# Designing a minibinder for a Halomarina MoaD/ThiS family protein

The target is a MoaD/ThiS family protein from Halomarina.

Target sequence: MSTRVGGMDAGATTTETTVGVGIELTGLSLVRAGVSRAQMALPEGATVVDAVDRLADKHGDPVRPALLSGSRLRQDTVALRRTREGWERVPGSEELAHGDRIRFQVSN

Starting minibinder: LHYLLQLPNDELDRVIQAGADYLFRQNRFPGEGPDANYANVPERYVPVKSPMHRVLRELLREYERRRRA

Every structure and binding outcome here comes from computation, with nothing measured in the lab.

Mutant 1. With L23→V and R67→E in the starting binder, predicted affinity falls. Position 23, in the binder's second helix, touches the target's L30 as either leucine or valine, though the shorter valine may fit less snugly. R67, in the third helix, only grazes the target's N108, and glutamate finds no lasting partner. Either change could be responsible, and the starting design remains the current lead.

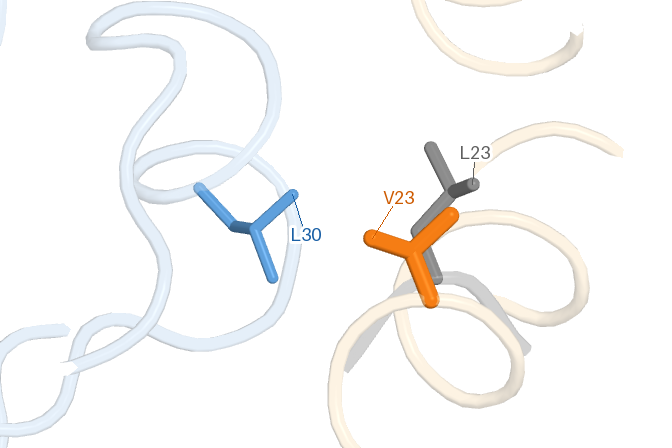
L23→V beside the target's L30, with the old side chain in gray, the new one in orange and target residues in blue. The close-ups each come from a single predicted structure, whose polar contacts are dashed; some don't hold up in repeat predictions, and the text doesn't count them.

Mutant 2. Combining F24→R with L60→Y is predicted to destabilize the complex. The binder's F24, in the second helix, rests against the target's E24, L25, T26, L30 and R37. Arginine forms a salt bridge with E24, but loses L25 and brings positive charge close to the target's R37 and R103. In the third helix, the new tyrosine adds a hydrogen bond to the target's R32. The new polar contacts evidently fail to pay for the pair.

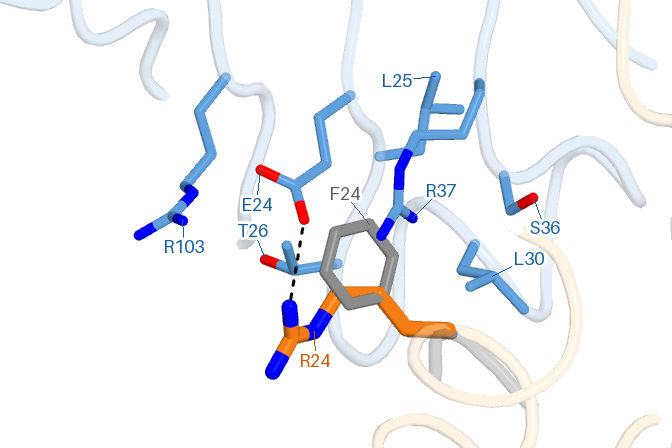
F24→R among the target's E24, L25, L30, R37 and R103.

Mutant 3. F24→L on its own lowers predicted affinity. Leucine keeps most of the ring's neighbors and adds the target's S36, but it loses L25 and the backbone hydrogen bond to R37. A broad, flat ring probably fills this site better than a smaller, branched side chain, even though both are hydrophobic.

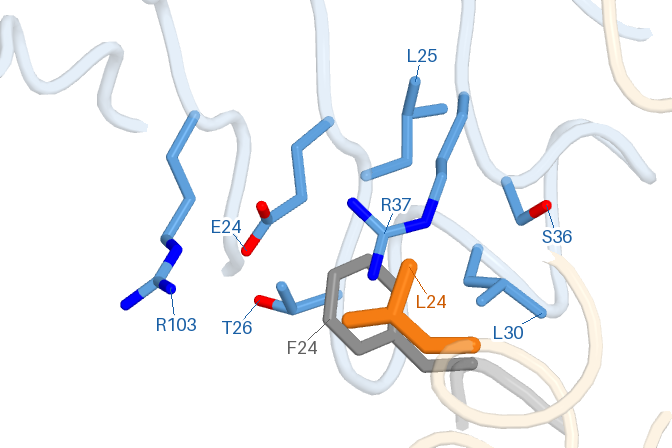
F24→L with the target's E24, L25, L30, S36 and R37.

Mutant 4. When F24→D is paired with R28→K, predicted affinity holds about level. Aspartate gives up all of the ring's packing and forms a salt bridge with the target's R37. In the following binder loop, lysine stays near R37 but no longer lies against it as arginine did. Better charge pairing may offset the lost packing, although the two effects can't be separated. Neither change is kept.

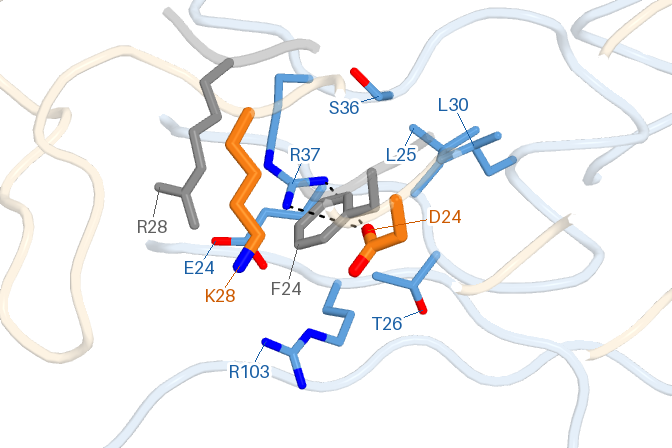
F24→D with the target's E24, L25, T26, L30 and R37.

Mutant 5. A39→G and K49→E together are predicted to stabilize the complex. Both sit in binder loops. A39 leans on the target's H98, which glycine merely brushes, and position 49 has no lasting contact with either charge. Elsewhere, the binder's P47 now meets the target's H59, and its V48 meets S36. Glycine's flexibility may help the loop settle, but the contacts don't single out a cause. This mutant becomes the current lead.

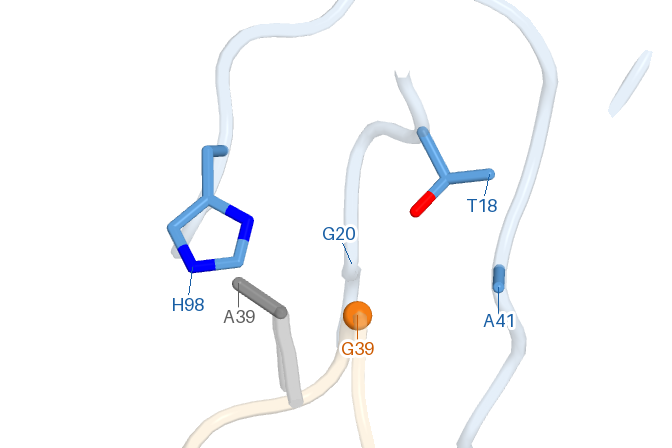
A39→G near the target's T18, G20, A41 and H98, with the old binder overlaid on the new pose.

Mutant 6. Predicted affinity drops with L60→Y alone. The binder's L60 nestles against the target's hydrophobic L28 and V31. Tyrosine keeps both and reaches R32 with a hydrogen bond, but the salt bridge from the binder's E64 to R32 disappears. The ring may be too bulky for a spot that suits leucine.

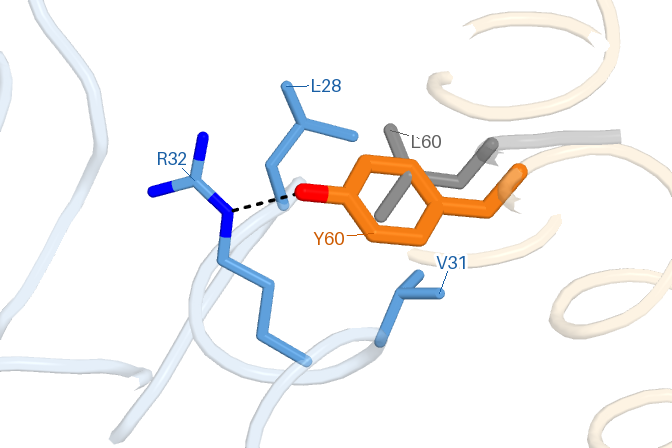
L60→Y against the target's L28, V31 and R32.

Mutant 7. E32→D leaves predicted affinity essentially unchanged. This binder loop residue forms a salt bridge with the target's R37 at either length, though aspartate also sits near the like-charged E24 of the target. The charge seems to matter more than the reach, and the current lead keeps its glutamate.

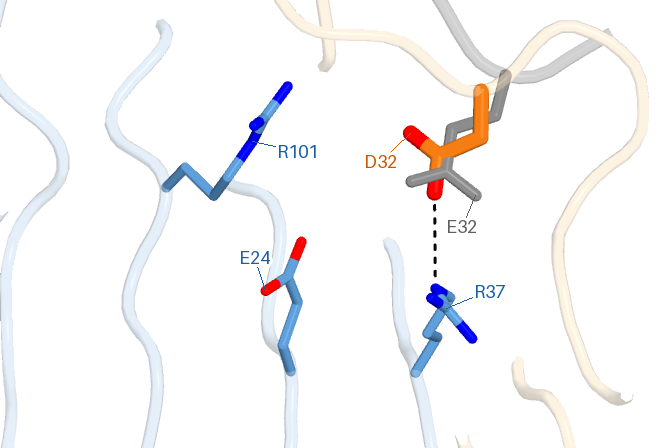
E32→D with the target's E24, R37 and R101.

Mutant 8. With E43→D, predicted affinity rises. Just ahead of the binder's strand, E43 touches the target's M40 and forms a salt bridge with R54. Aspartate preserves both, packs against R54 too, and adds a hydrogen bond to the backbone of the target's A41. The shorter side chain appears to hold its carboxylate where it can serve both partners. D43 joins the current lead.

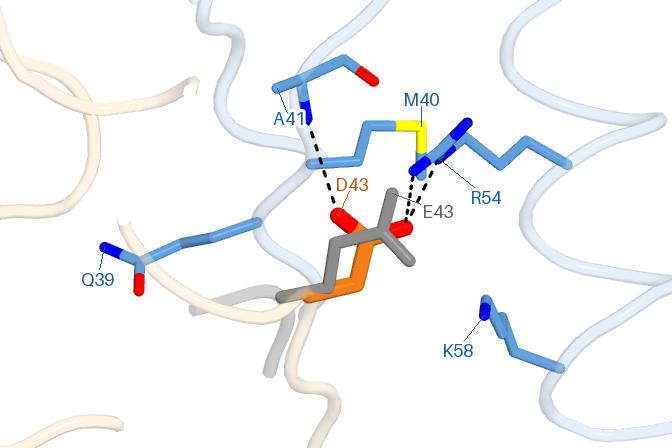
E43→D among the target's M40, A41, R54 and K58.

Mutant 9. L60→F is predicted to destabilize the complex. Like tyrosine, phenylalanine keeps the target's L28 and V31 and extends to R32, and this time the binder's R57 stops packing against V31. Since both aromatics do worse than leucine, the likely problem is the ring's size or shape rather than tyrosine's hydroxyl.

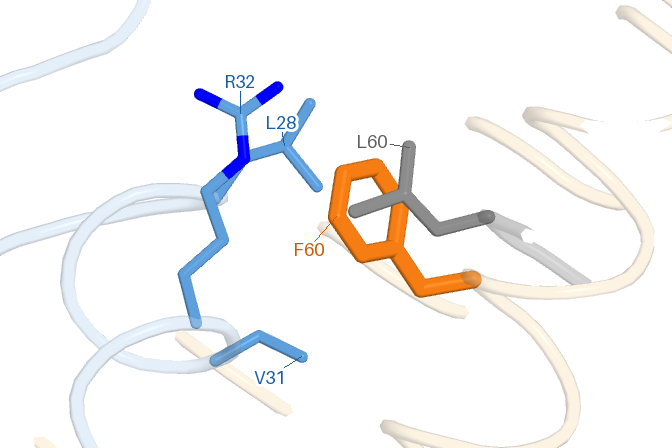
L60→F beside the target's L28, V31 and R32.

Mutant 10. For F24→L plus L60→E, predicted affinity falls sharply. Leucine at 24 misses the target's L25 and T26. Glutamate at 60 gains a salt bridge with the target's R32, but places a charge against hydrophobic L28 and V31, and the binder's R57 loses its hydrogen bonds to the backbone of V31 and R32. The drop exceeds that of F24→L in an earlier background, suggesting that glutamate adds to the cost.

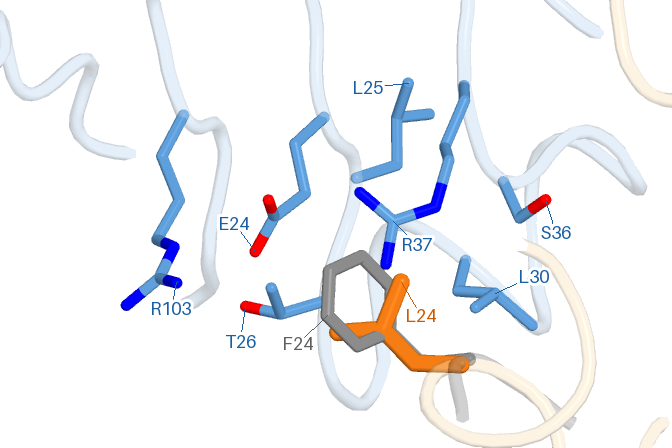
F24→L surrounded by the target's E24, L25, T26, L30 and R37.

Mutant 11. Making R28→N brings predicted affinity down. The binder's R28 lies against the target's R37 despite their shared positive charge. Asparagine removes that repulsion and forms a hydrogen bond to R37, which looks attractive on paper. Arginines can stack against one another, however, and the long side chain's packing may be worth more than the new bond.

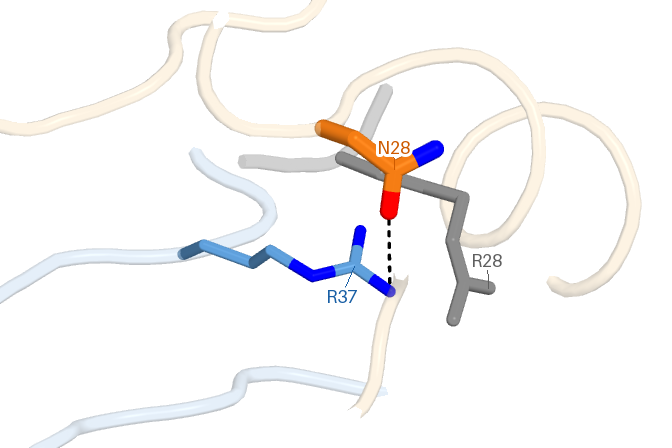
R28→N next to the target's R37.

Mutant 12. P34→E together with G39→E makes little difference to predicted affinity. In the binder's long loop, P34 touches the target's V21 and G22, whereas glutamate has no lasting contact. Position 39 only skims the target with either residue. These positions seem tolerant, unless the changes cancel out, and the current lead stands.

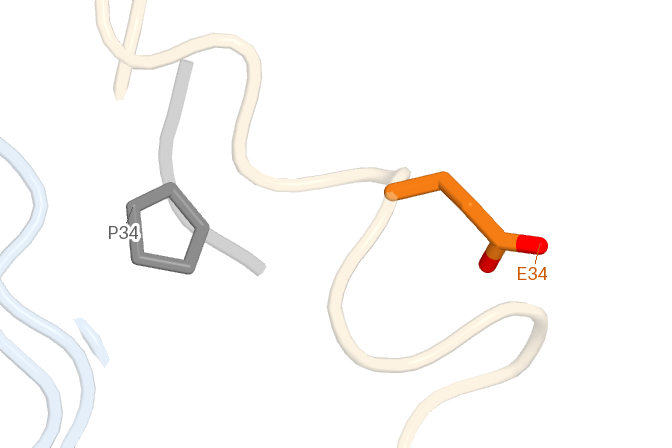
P34→E, with the old binder overlaid on the new pose and no target residue close enough to draw.

Mutant 13. The pair F24→L and E49→R is predicted to destabilize the complex severely. Leucine again fails to reach the target's L25. The binder's N27 and R44 also lose hydrogen bonds to the target's S36 and Q39, respectively. E49 only grazes the target's G34 and H59, and arginine makes no lasting contact, so the contacts at 49 don't explain why this is costlier than F24→L was alone.

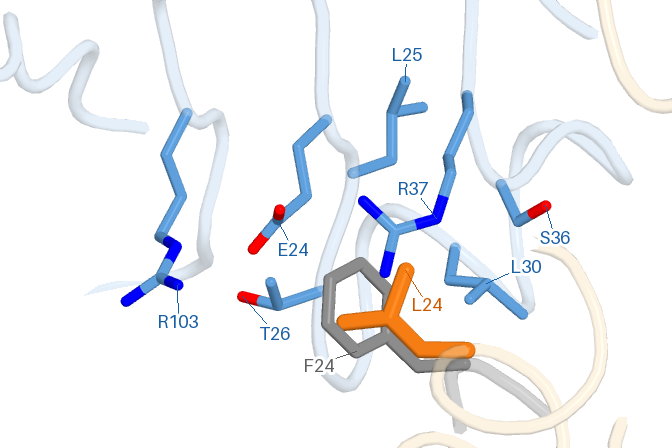
F24→L alongside the target's L25, T26, L30, S36 and R37.

Mutant 14. Q17→R has no clear effect on predicted affinity. Glutamine, in the binder's second helix, makes only glancing contact with the target's G27 and L28, and arginine has no settled partner. That fits a position on the fringe of the interface. The change is not kept.

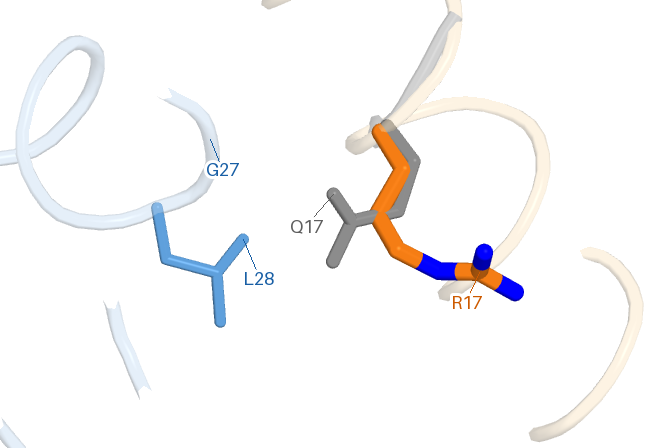
Q17→R near the target's G27 and L28.

Mutant 15. Predicted affinity falls steeply with V48→D. Just past the binder's strand, V48 tucks against the target's L30, G34 and S36. Aspartate retains the backbone hydrogen bond to G34 but none of this packing, and the binder's N27 and V46 both lose hydrogen bonds to S36. A charge is probably unwelcome in this hydrophobic nook, and it seems to unsettle its neighbors too.

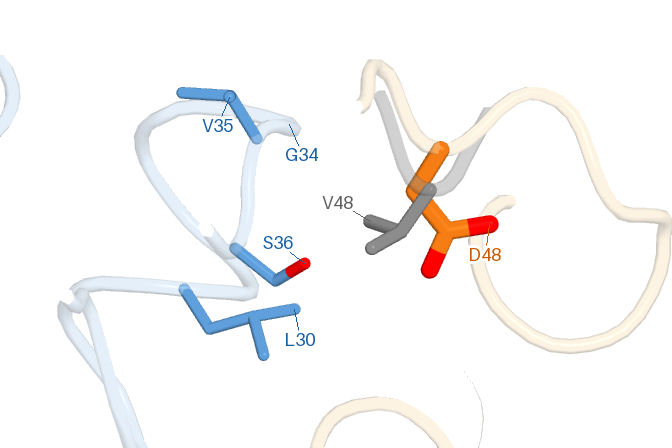
V48→D with the target's L30, G34, V35 and S36.

Mutant 16. With Q17→E and F24→M, predicted affinity takes a large fall. Glutamate brushes the target's G27 and L28 much as glutamine does. Methionine keeps T26, L30 and R37 on the target, but loses E24, L25 and the backbone hydrogen bond to R37. The more visible damage is at position 24, though the added charge at 17 may share the blame.

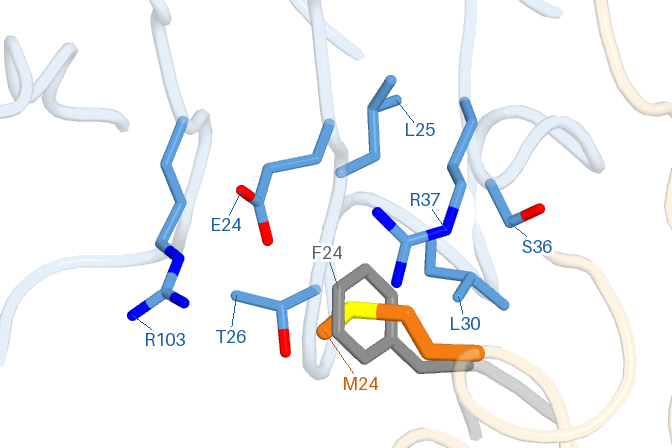
F24→M among the target's E24, L25, T26, L30 and R37.

Mutant 17. F24→Q is predicted to destabilize the complex. Glutamine forms hydrogen bonds with the target's E24 and R37, but of the ring's packing partners it packs against only L30. Those bonds, which must compete with water, apparently don't make up for the surface that phenylalanine covers.

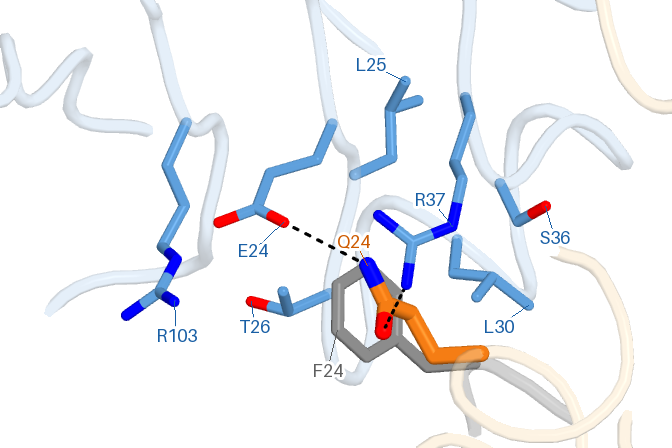
F24→Q with the target's E24, L25, T26, L30 and R37.

Mutant 18. Introducing N27→T and D43→R reduces predicted affinity. At loop position 27, threonine still forms hydrogen bonds with the target's S36 and R37. Arginine at 43 touches the target's M40 and A41, but forfeits the salt bridge to R54 and the hydrogen bond to A41's backbone. Reversing the charge beside R54 is the likelier cause, although neither change is tested alone.

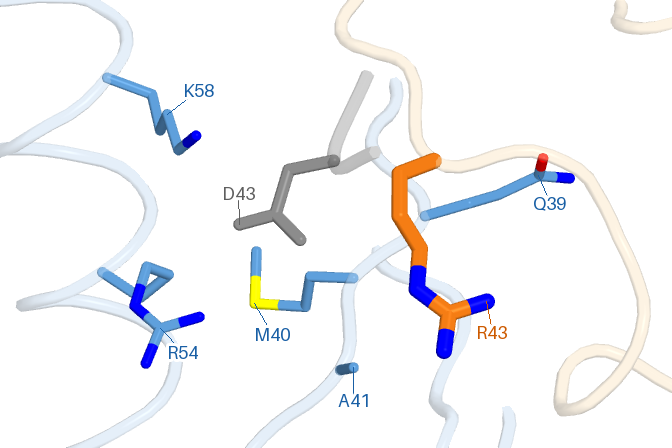
D43→R near the target's M40, A41, R54 and K58.

Mutant 19. D13→L combined with V41→G raises predicted affinity. Neither original residue has a lasting target contact in the current lead. Leucine, in the binder's second helix, now meets the target's L28, as does the binder's I16. Glycine only grazes the target's Q39, while the binder's Y38, in the same loop, gains packing and a hydrogen bond with the target's E24. Added hydrophobic cover and a freer loop could each contribute, and both changes are kept.

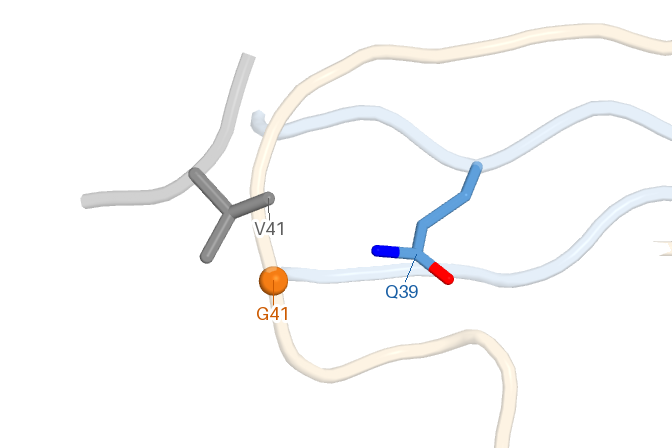
V41→G beside the target's Q39, with the old binder overlaid on the new pose.

Mutant 19 is the best design overall, carrying D13→L, A39→G, V41→G, E43→D and K49→E. Its predicted affinity is far above that of the starting binder, and its interface is modelled with confidence.

Final sequence: LHYLLQLPNDELLRVIQAGADYLFRQNRFPGEGPDANYGNGPDRYVPVESPMHRVLRELLREYERRRRA

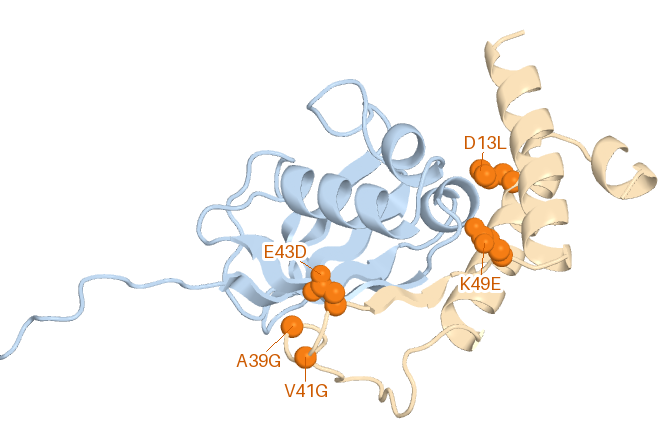
The whole final complex, with the target in pale blue, the binder in pale orange and the side chains that differ from the start as orange spheres.

The predictions favor a binder that covers the target's L28, L30 and V31 with well-fitted hydrophobic side chains. The binder's L13, I16, L23, F24, V48, L56 and L60 do that job. Position 48 prefers valine to an acid, and position 60 prefers leucine to an aromatic ring. Phenylalanine is the safest choice at 24, where leucine and glutamine each lower predicted affinity and only aspartate, paired with R28→K, breaks even.

Around that core, the models favor acids facing the target's arginines: a short aspartate at binder position 43 for R54, either acid at 32 for R37, and E64 for R32. Backbone hydrogen bonds from the binder's R44, V46 and V48 run along the target's stretch from G34 to Q39, while the binder's H53 and R57 hold the backbone at V31 and R32. Glycines at binder positions 39 and 41 appear in improved designs, but neither is tested alone.

The predictions argue against putting a charge at 48, shortening R28 to asparagine and, less directly, placing a positive charge at 43. Be wary, too, of trading a snug fit for a new hydrogen bond: at binder positions 24, 28 and 60, mutants that gain one still lose predicted affinity.